An RNA-binding protein from Bacteroidales poses a problem of mixed chemistry: the site addressed here sets nonpolar side chains among acidic and basic ones, alongside loops with exposed backbone. A binder must cover the nonpolar surface while compensating the polar groups it takes out of water. All structures and binding outcomes described here are computed, and none is measured.

Target sequence: MELHIIDRIAIPSILPAENSFMDYNLKRSIIKKVGINKEDVEKYNIKEDAENKRTTWDINADRENPHVVDFTEQELAYLKSACEKLSDTPAPDYLWDTVEKIYAAAQATA

Starting design, an 80-residue minibinder: SPRIRLSEAARIIVSRLAGSLPPFLMPYFSRQIEEIEQSKSNRTLVDAEEINDDLLKELLEEAKDEPYFLIERVMRRFLQ

In the binder's second helix, Pro23 and Phe24 lie against target Glu48, Tyr28 covers target Pro12 and Ser13, and Glu35 hydrogen-bonds to the backbone of target Ala17. From a binder loop, Tyr68 and Phe69 meet target Ile31. Each trial modifies the current lead, initially this design, and replacements carry forward only when the prediction improves.

Trial 1 combines L17I and P23Q. The variant is predicted to gain affinity and becomes the current lead. Binder residue 17 makes no lasting target contact in either form. Gln23 still rests on target Glu48 and Ala50 but adds a backbone hydrogen bond to Glu48, while binder Phe24 gains one to target Thr55 and reaches target Ile9. Proline has no amide hydrogen to donate and restricts the backbone, so its removal plausibly permits this pairing.

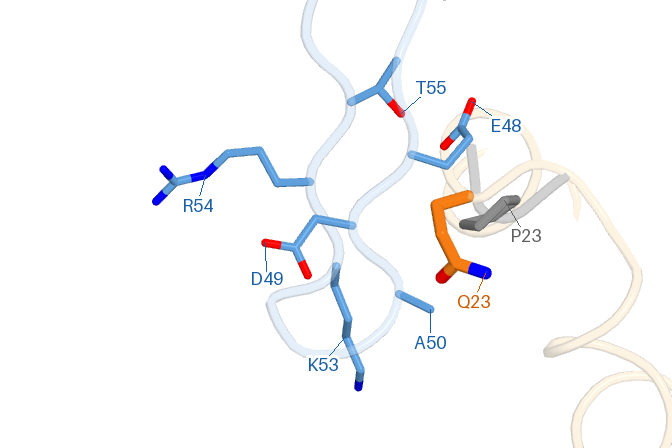
P23Q near target Glu48, Asp49, Ala50, Lys53, Arg54 and Thr55, with the old side chain gray, the new one orange and target residues blue. Here and below, any dashes link polar atoms that lie close in one sampled model; only those that persist from model to model count as bonds in the text.

Trial 2 introduces Q23F and F24Y, and the predicted consequence for complex formation is a loss. Binder Phe23 keeps the backbone bond to target Glu48, but its packing shifts from target Glu48 and Ala50 to Lys53 and Arg54. Binder Tyr24 lacks the backbone bond to target Thr55. The adjacent rings may seat this segment poorly, although neither replacement is tested alone.

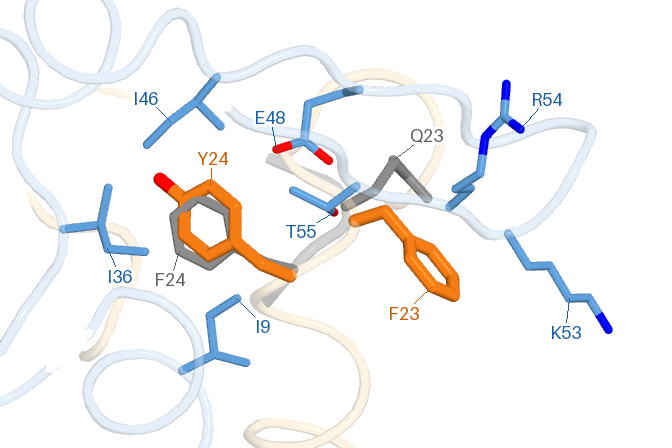
Q23F and F24Y among target Ile9, Ile36, Ile46, Glu48, Lys53, Arg54 and Thr55.

In trial 3, E49S and E72D are expected to lower affinity. Binder loop residue 49 has no stable target partner before or after, and Asp72, in the fourth helix, retains the salt bridge to target Lys27 despite its shorter reach. The contacts do not explain the loss.

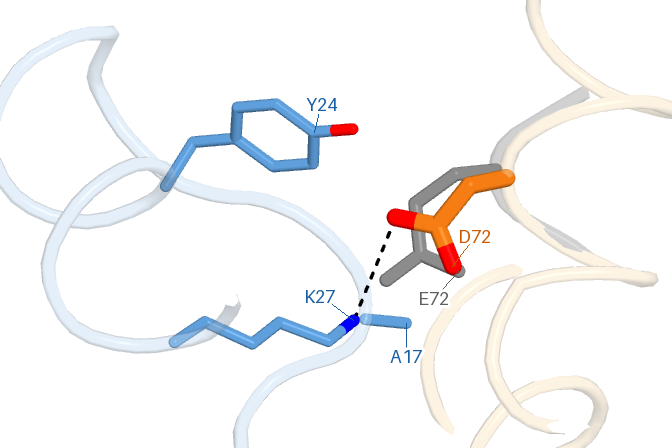
E72D beside target Ala17, Tyr24 and Lys27.

With Q23M and F69Y introduced in trial 4, predicted affinity holds about steady, and the current lead stays. Binder Met23 preserves the backbone bond to target Glu48 and leans on target Lys53, suggesting that the glutamine side chain is dispensable. Binder Tyr69 keeps target Arg28 but leaves target Tyr24 and Ile31. Salt bridges to target Lys27 and Arg28 disappear, perhaps offset by new contacts such as a hydrogen bond from binder Gln32 to that lysine.

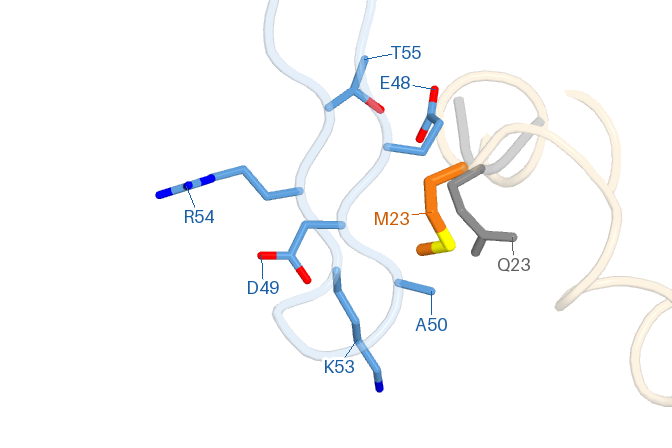
Q23M beside target Glu48, Asp49, Ala50, Lys53, Arg54 and Thr55.

According to the structural model, Q23P and N52S in trial 5 decrease binding. Binder loop residue 52 does not engage the target. With proline restored, the backbone bonds to target Glu48 and Thr55 vanish and binder Phe24 withdraws from target Ile9. This reverses contacts gained in trial 1 and supports a backbone explanation.

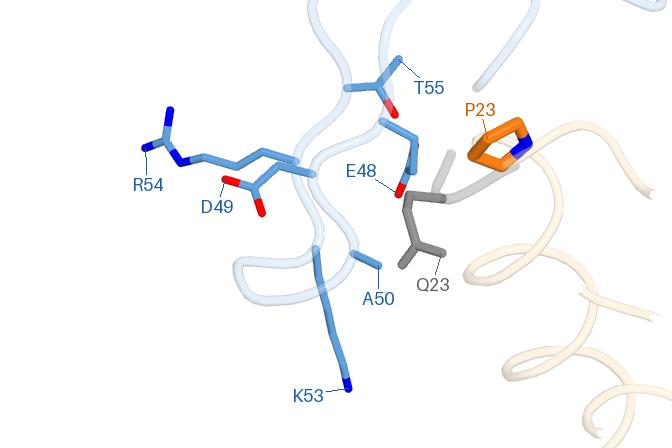
Q23P beside target Glu48, Asp49, Ala50, Lys53, Arg54 and Thr55.

The trial 6 variant, carrying Q23P, Q38K and K40E, is predicted to lose affinity. Binder residues 38 and 40 change charge without forming steady target contacts, while the backbone bonds to target Glu48 and Thr55 are again missing. The same defect with different accompanying replacements makes proline the likely cause.

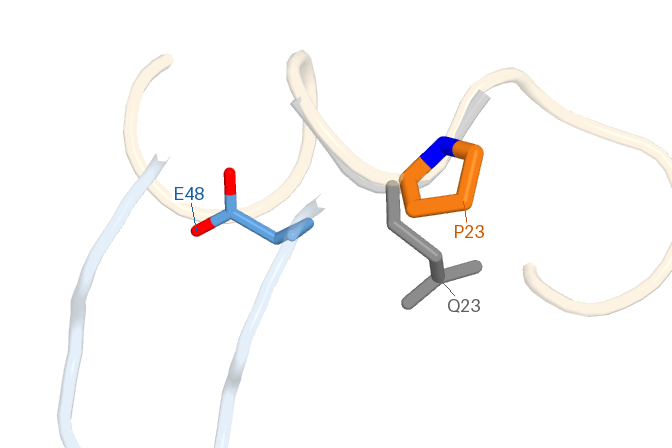
Q23P beside target Glu48, with the old binder superimposed on the new pose.

For F24Y and E35D in trial 7, the computed effect on complex formation is a gain, and both enter the current lead. Binder Tyr24 keeps the contacts with target Ile9, Ile36 and Thr55, this time including the backbone bond, and extends to target Ile46 and Glu48. Binder Asp35 holds the backbone of target Ala17 without placing its negative charge close to target Glu18. Broader packing, reduced repulsion or both could be responsible.

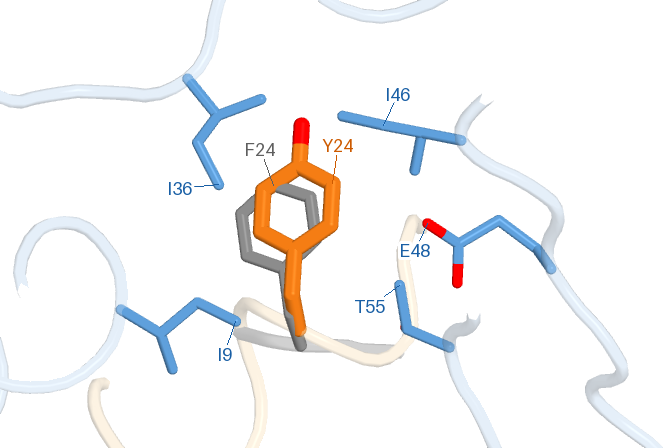
F24Y among target Ile9, Ile36, Ile46, Glu48 and Thr55.

In trial 8, Y24L, Q32F and M75F are expected to reduce affinity. The smaller binder Leu24 makes backbone bonds but no longer packs against target Ile46 or Glu48. Binder Phe32 cannot supply glutamine's hydrogen bonds to target Lys27 and the Leu15 backbone, and Phe75, in the fourth helix, gives up methionine's contact with target Glu18. Any of these changes may contribute.

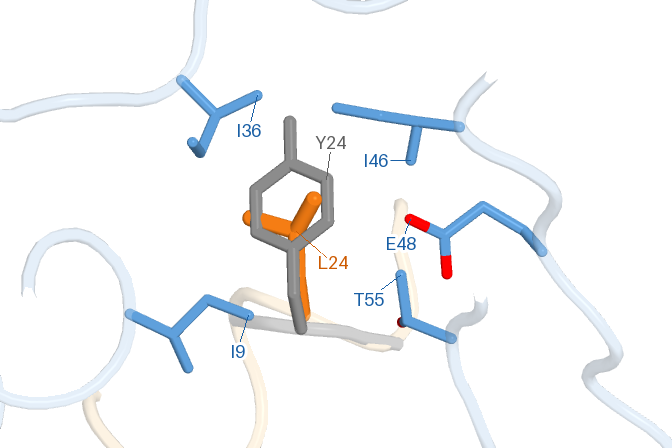
Y24L among target Ile9, Ile36, Ile46, Glu48 and Thr55.

With P27H and R31E placed in the second helix in trial 9, modelled affinity falls. Binder residue 27 only grazes the target in either form, and residue 31 stays against target Ser13. Elsewhere, packing against target Pro16, Ile46 and Lys53 is lost, although a salt bridge to target Arg28 returns. The local contacts offer no clear cause, so the effect may be indirect.

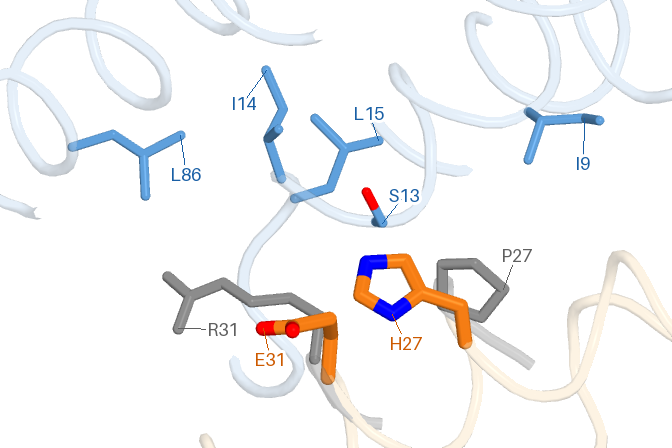
P27H and R31E near target Ile9, Ser13, Ile14, Leu15 and Leu86.

Trial 10 makes I17L, Y28A and E34Q, which according to the model increase binding and pass into the current lead. Binder residues 17 and 34 have no persistent target contacts, and Ala28 still touches target Pro12 without the ring. Binder Glu66 regains its salt bridge to target Arg28 and Phe69 its contact with target Ile31, while Gln32 loses its hydrogen bonds to the target. A small, helix-favoring alanine may let the neighboring surfaces settle together, but its contribution is not isolated.

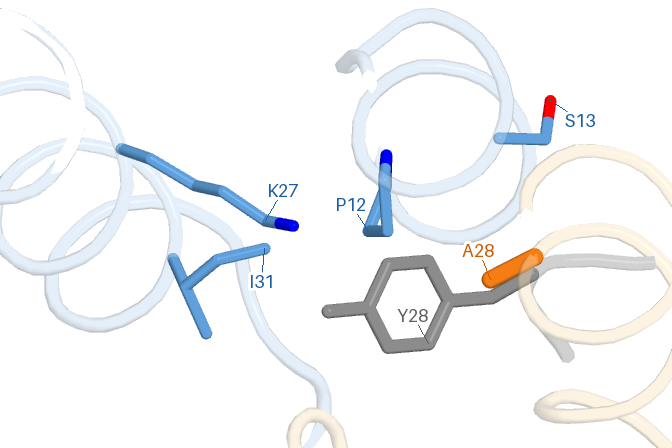
Y28A near target Pro12, Ser13, Lys27 and Ile31.

The R31K and Y68H variant of trial 11 is predicted to bind more weakly. Binder Lys31 keeps target Ser13 but loses arginine's contact with target Leu86. Binder His68 still covers target Pro12, Ile31 and Gly35, yet lacks the hydrogen bond to the backbone of target Ile36, probably because it cannot reach as far as the tyrosine hydroxyl. Either shortening could account for the decline.

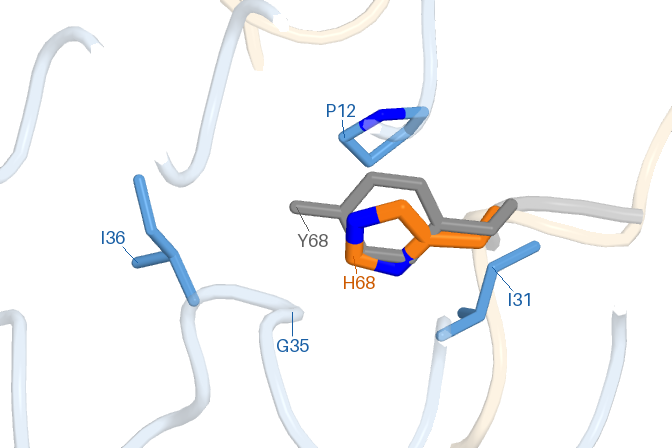
Y68H beside target Pro12, Ile31, Gly35 and Ile36.

Trial 12 pairs Y24E with M75E, and the predicted consequence is a large loss of binding. The model finds no reliable arrangement of the complex, so any explanation rests on the former contacts. A carboxylate at binder position 24 would face target Ile9, Ile36 and Ile46, where shedding water is costly, and one at position 75 could repel target Glu18.

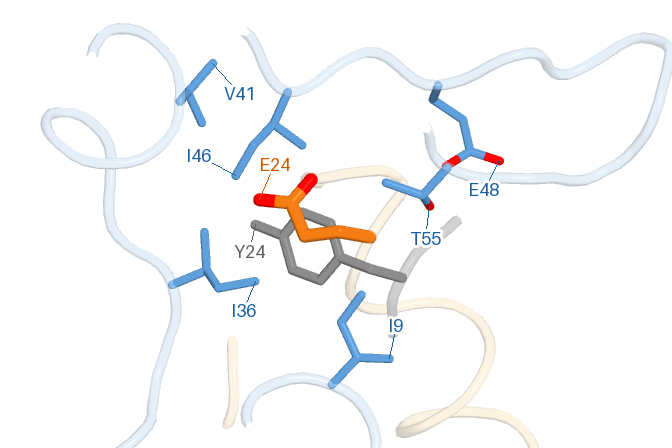
Y24E with target Ile9, Ile36, Val41, Ile46, Glu48 and Thr55.

In trial 13, the loop replacements S41Q, E66V and Y68R are expected to lower affinity sharply. The binder's placement becomes uncertain. Valine cannot continue the salt bridge to target Arg28, arginine removes the ring that covers target Pro12, Ile31 and Gly35, and glutamine may be too long to reproduce serine's hydrogen bond to target Glu18. Their shares of the loss cannot be separated.

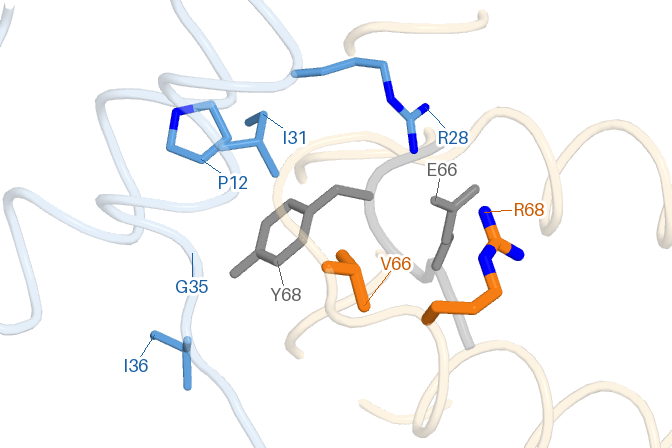
Y68R and E66V, laid onto the earlier design's pose, near target Pro12, Arg28, Ile31, Gly35 and Ile36.

With Q32N, S39G and E72L introduced in trial 14, predicted affinity falls steeply, and no trustworthy complex emerges. In the current lead, Gln32 rests on target Ala17, Ser39 hydrogen-bonds to target Glu18, and Glu72 only brushes target Tyr24. Glycine removes the hydroxyl and may loosen the loop, asparagine shortens the reach, and leucine removes a charge near target Lys27. Which matters most is unresolved.

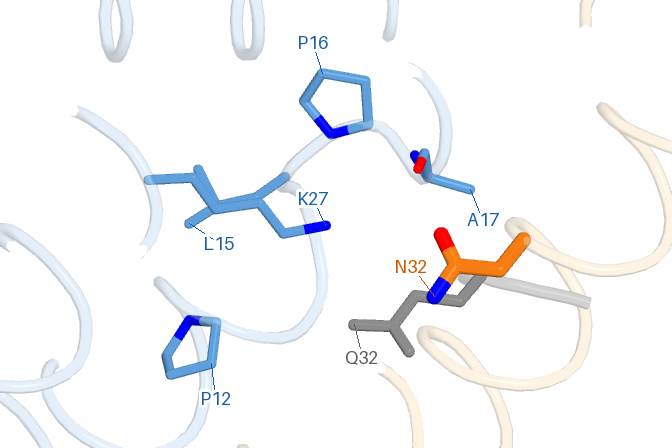
Q32N with target Pro12, Leu15, Pro16, Ala17 and Lys27.

According to the model, Y24F and D35E in trial 15 leave binding essentially unaffected, and the current lead is retained. Binder Phe24 gives up packing against target Ile46 and Glu48 but adds a backbone bond to the latter. Binder Glu35 again approaches the charge of target Glu18, perhaps compensating by bonding to its backbone and touching target Pro16. Since this pair undoes trial 7, the earlier advantage appears to depend on the surrounding sequence.

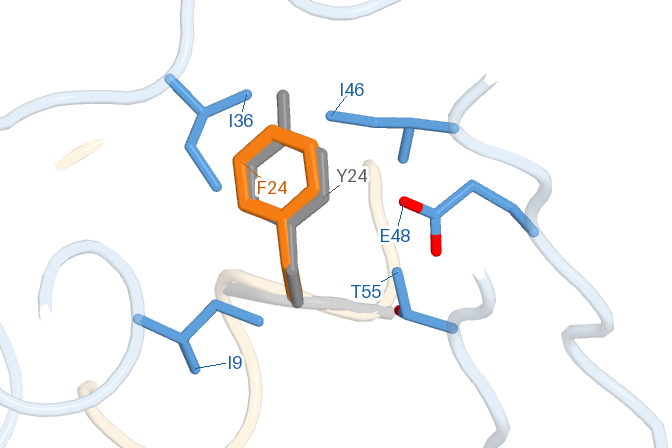
Y24F among target Ile9, Ile36, Ile46, Glu48 and Thr55.

The trial 16 variant, with Q23F, S41E and R76E, is predicted to lose affinity. As in trial 2, binder Phe23 leaves target Ala50 and lies on target Lys53 and Arg54. Binder Glu41 trades a hydrogen bond to target Glu18 for a close approach of like charges, and Glu76, in the fourth helix, loses arginine's hydrogen bond to target Tyr24. Each is a plausible cost.

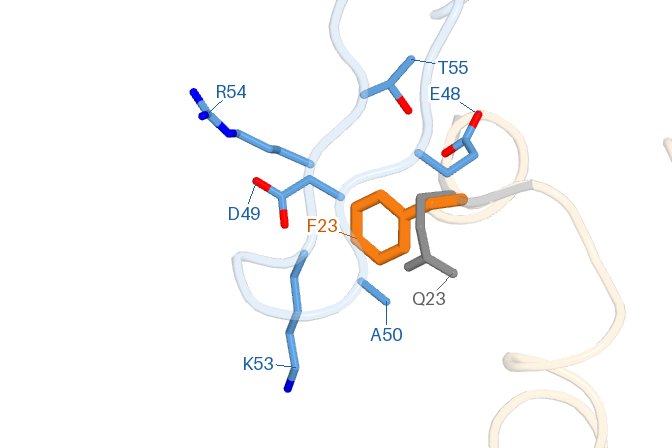
Q23F beside target Glu48, Asp49, Ala50, Lys53, Arg54 and Thr55.

For Y24E and E72M in trial 17, the computed result is a large loss of binding. The binder cannot be placed with confidence. Its Glu72 has only marginal contact beforehand, whereas its Tyr24 sits among the target's isoleucines. Together with trial 12, this points to charge at position 24 as the likely problem, although E72M may contribute.

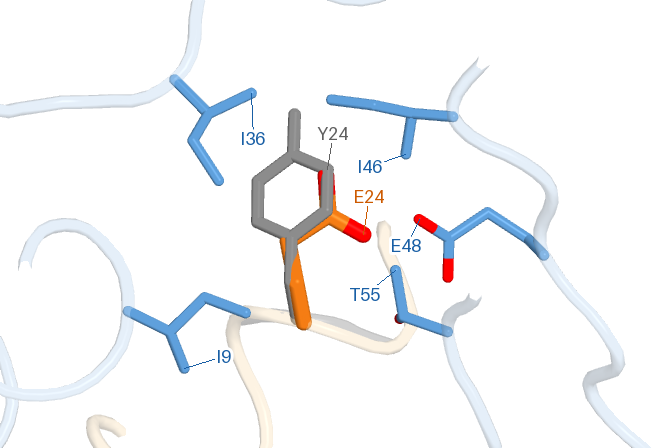
Y24E, laid onto the earlier design's pose, among target Ile9, Ile36, Ile46, Glu48 and Thr55.

The best design overall comes from trial 10 and differs from the start by P23Q, F24Y, Y28A, E34Q and E35D, position 17 having returned to leucine. It is predicted to bind far better than the starting design, and its interface is modelled with confidence.

Final sequence: SPRIRLSEAARIIVSRLAGSLPQYLMPAFSRQIQDIEQSKSNRTLVDAEEINDDLLKELLEEAKDEPYFLIERVMRRFLQ

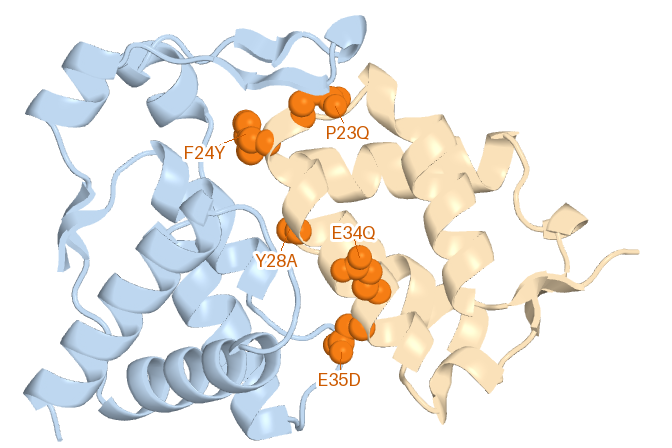
The whole final complex, with the target pale blue, the binder pale orange and side chains that differ from the start as orange spheres.

The predictions favor a binder anchored by positions 23 and 24, whose backbone pairs with target Glu48 and Thr55. Glutamine suits position 23 and methionine appears tolerated, while position 24 calls for tyrosine or phenylalanine against target Ile9 and Ile36. Further along the helix, alanine suffices at 28, arginine and glutamine remain the preferred choices at 31 and 32, and either aspartate or glutamate at 35 can hold the backbone of target Ala17. In the binder's loops, the favored arrangement has Tyr68 covering target Pro12 and Ile31 while bonding to the target backbone, Glu66 opposite target Arg28, and serines at 39 and 41 donating hydrogen bonds to target Glu18.

The predictions argue against proline or phenylalanine at binder position 23, histidine or arginine at 68, new acidic groups at 41 or 75 near target Glu18, and especially glutamate at 24. Because every trial combines replacements, these preferences are inferences, best supported where the same result recurs with different partners.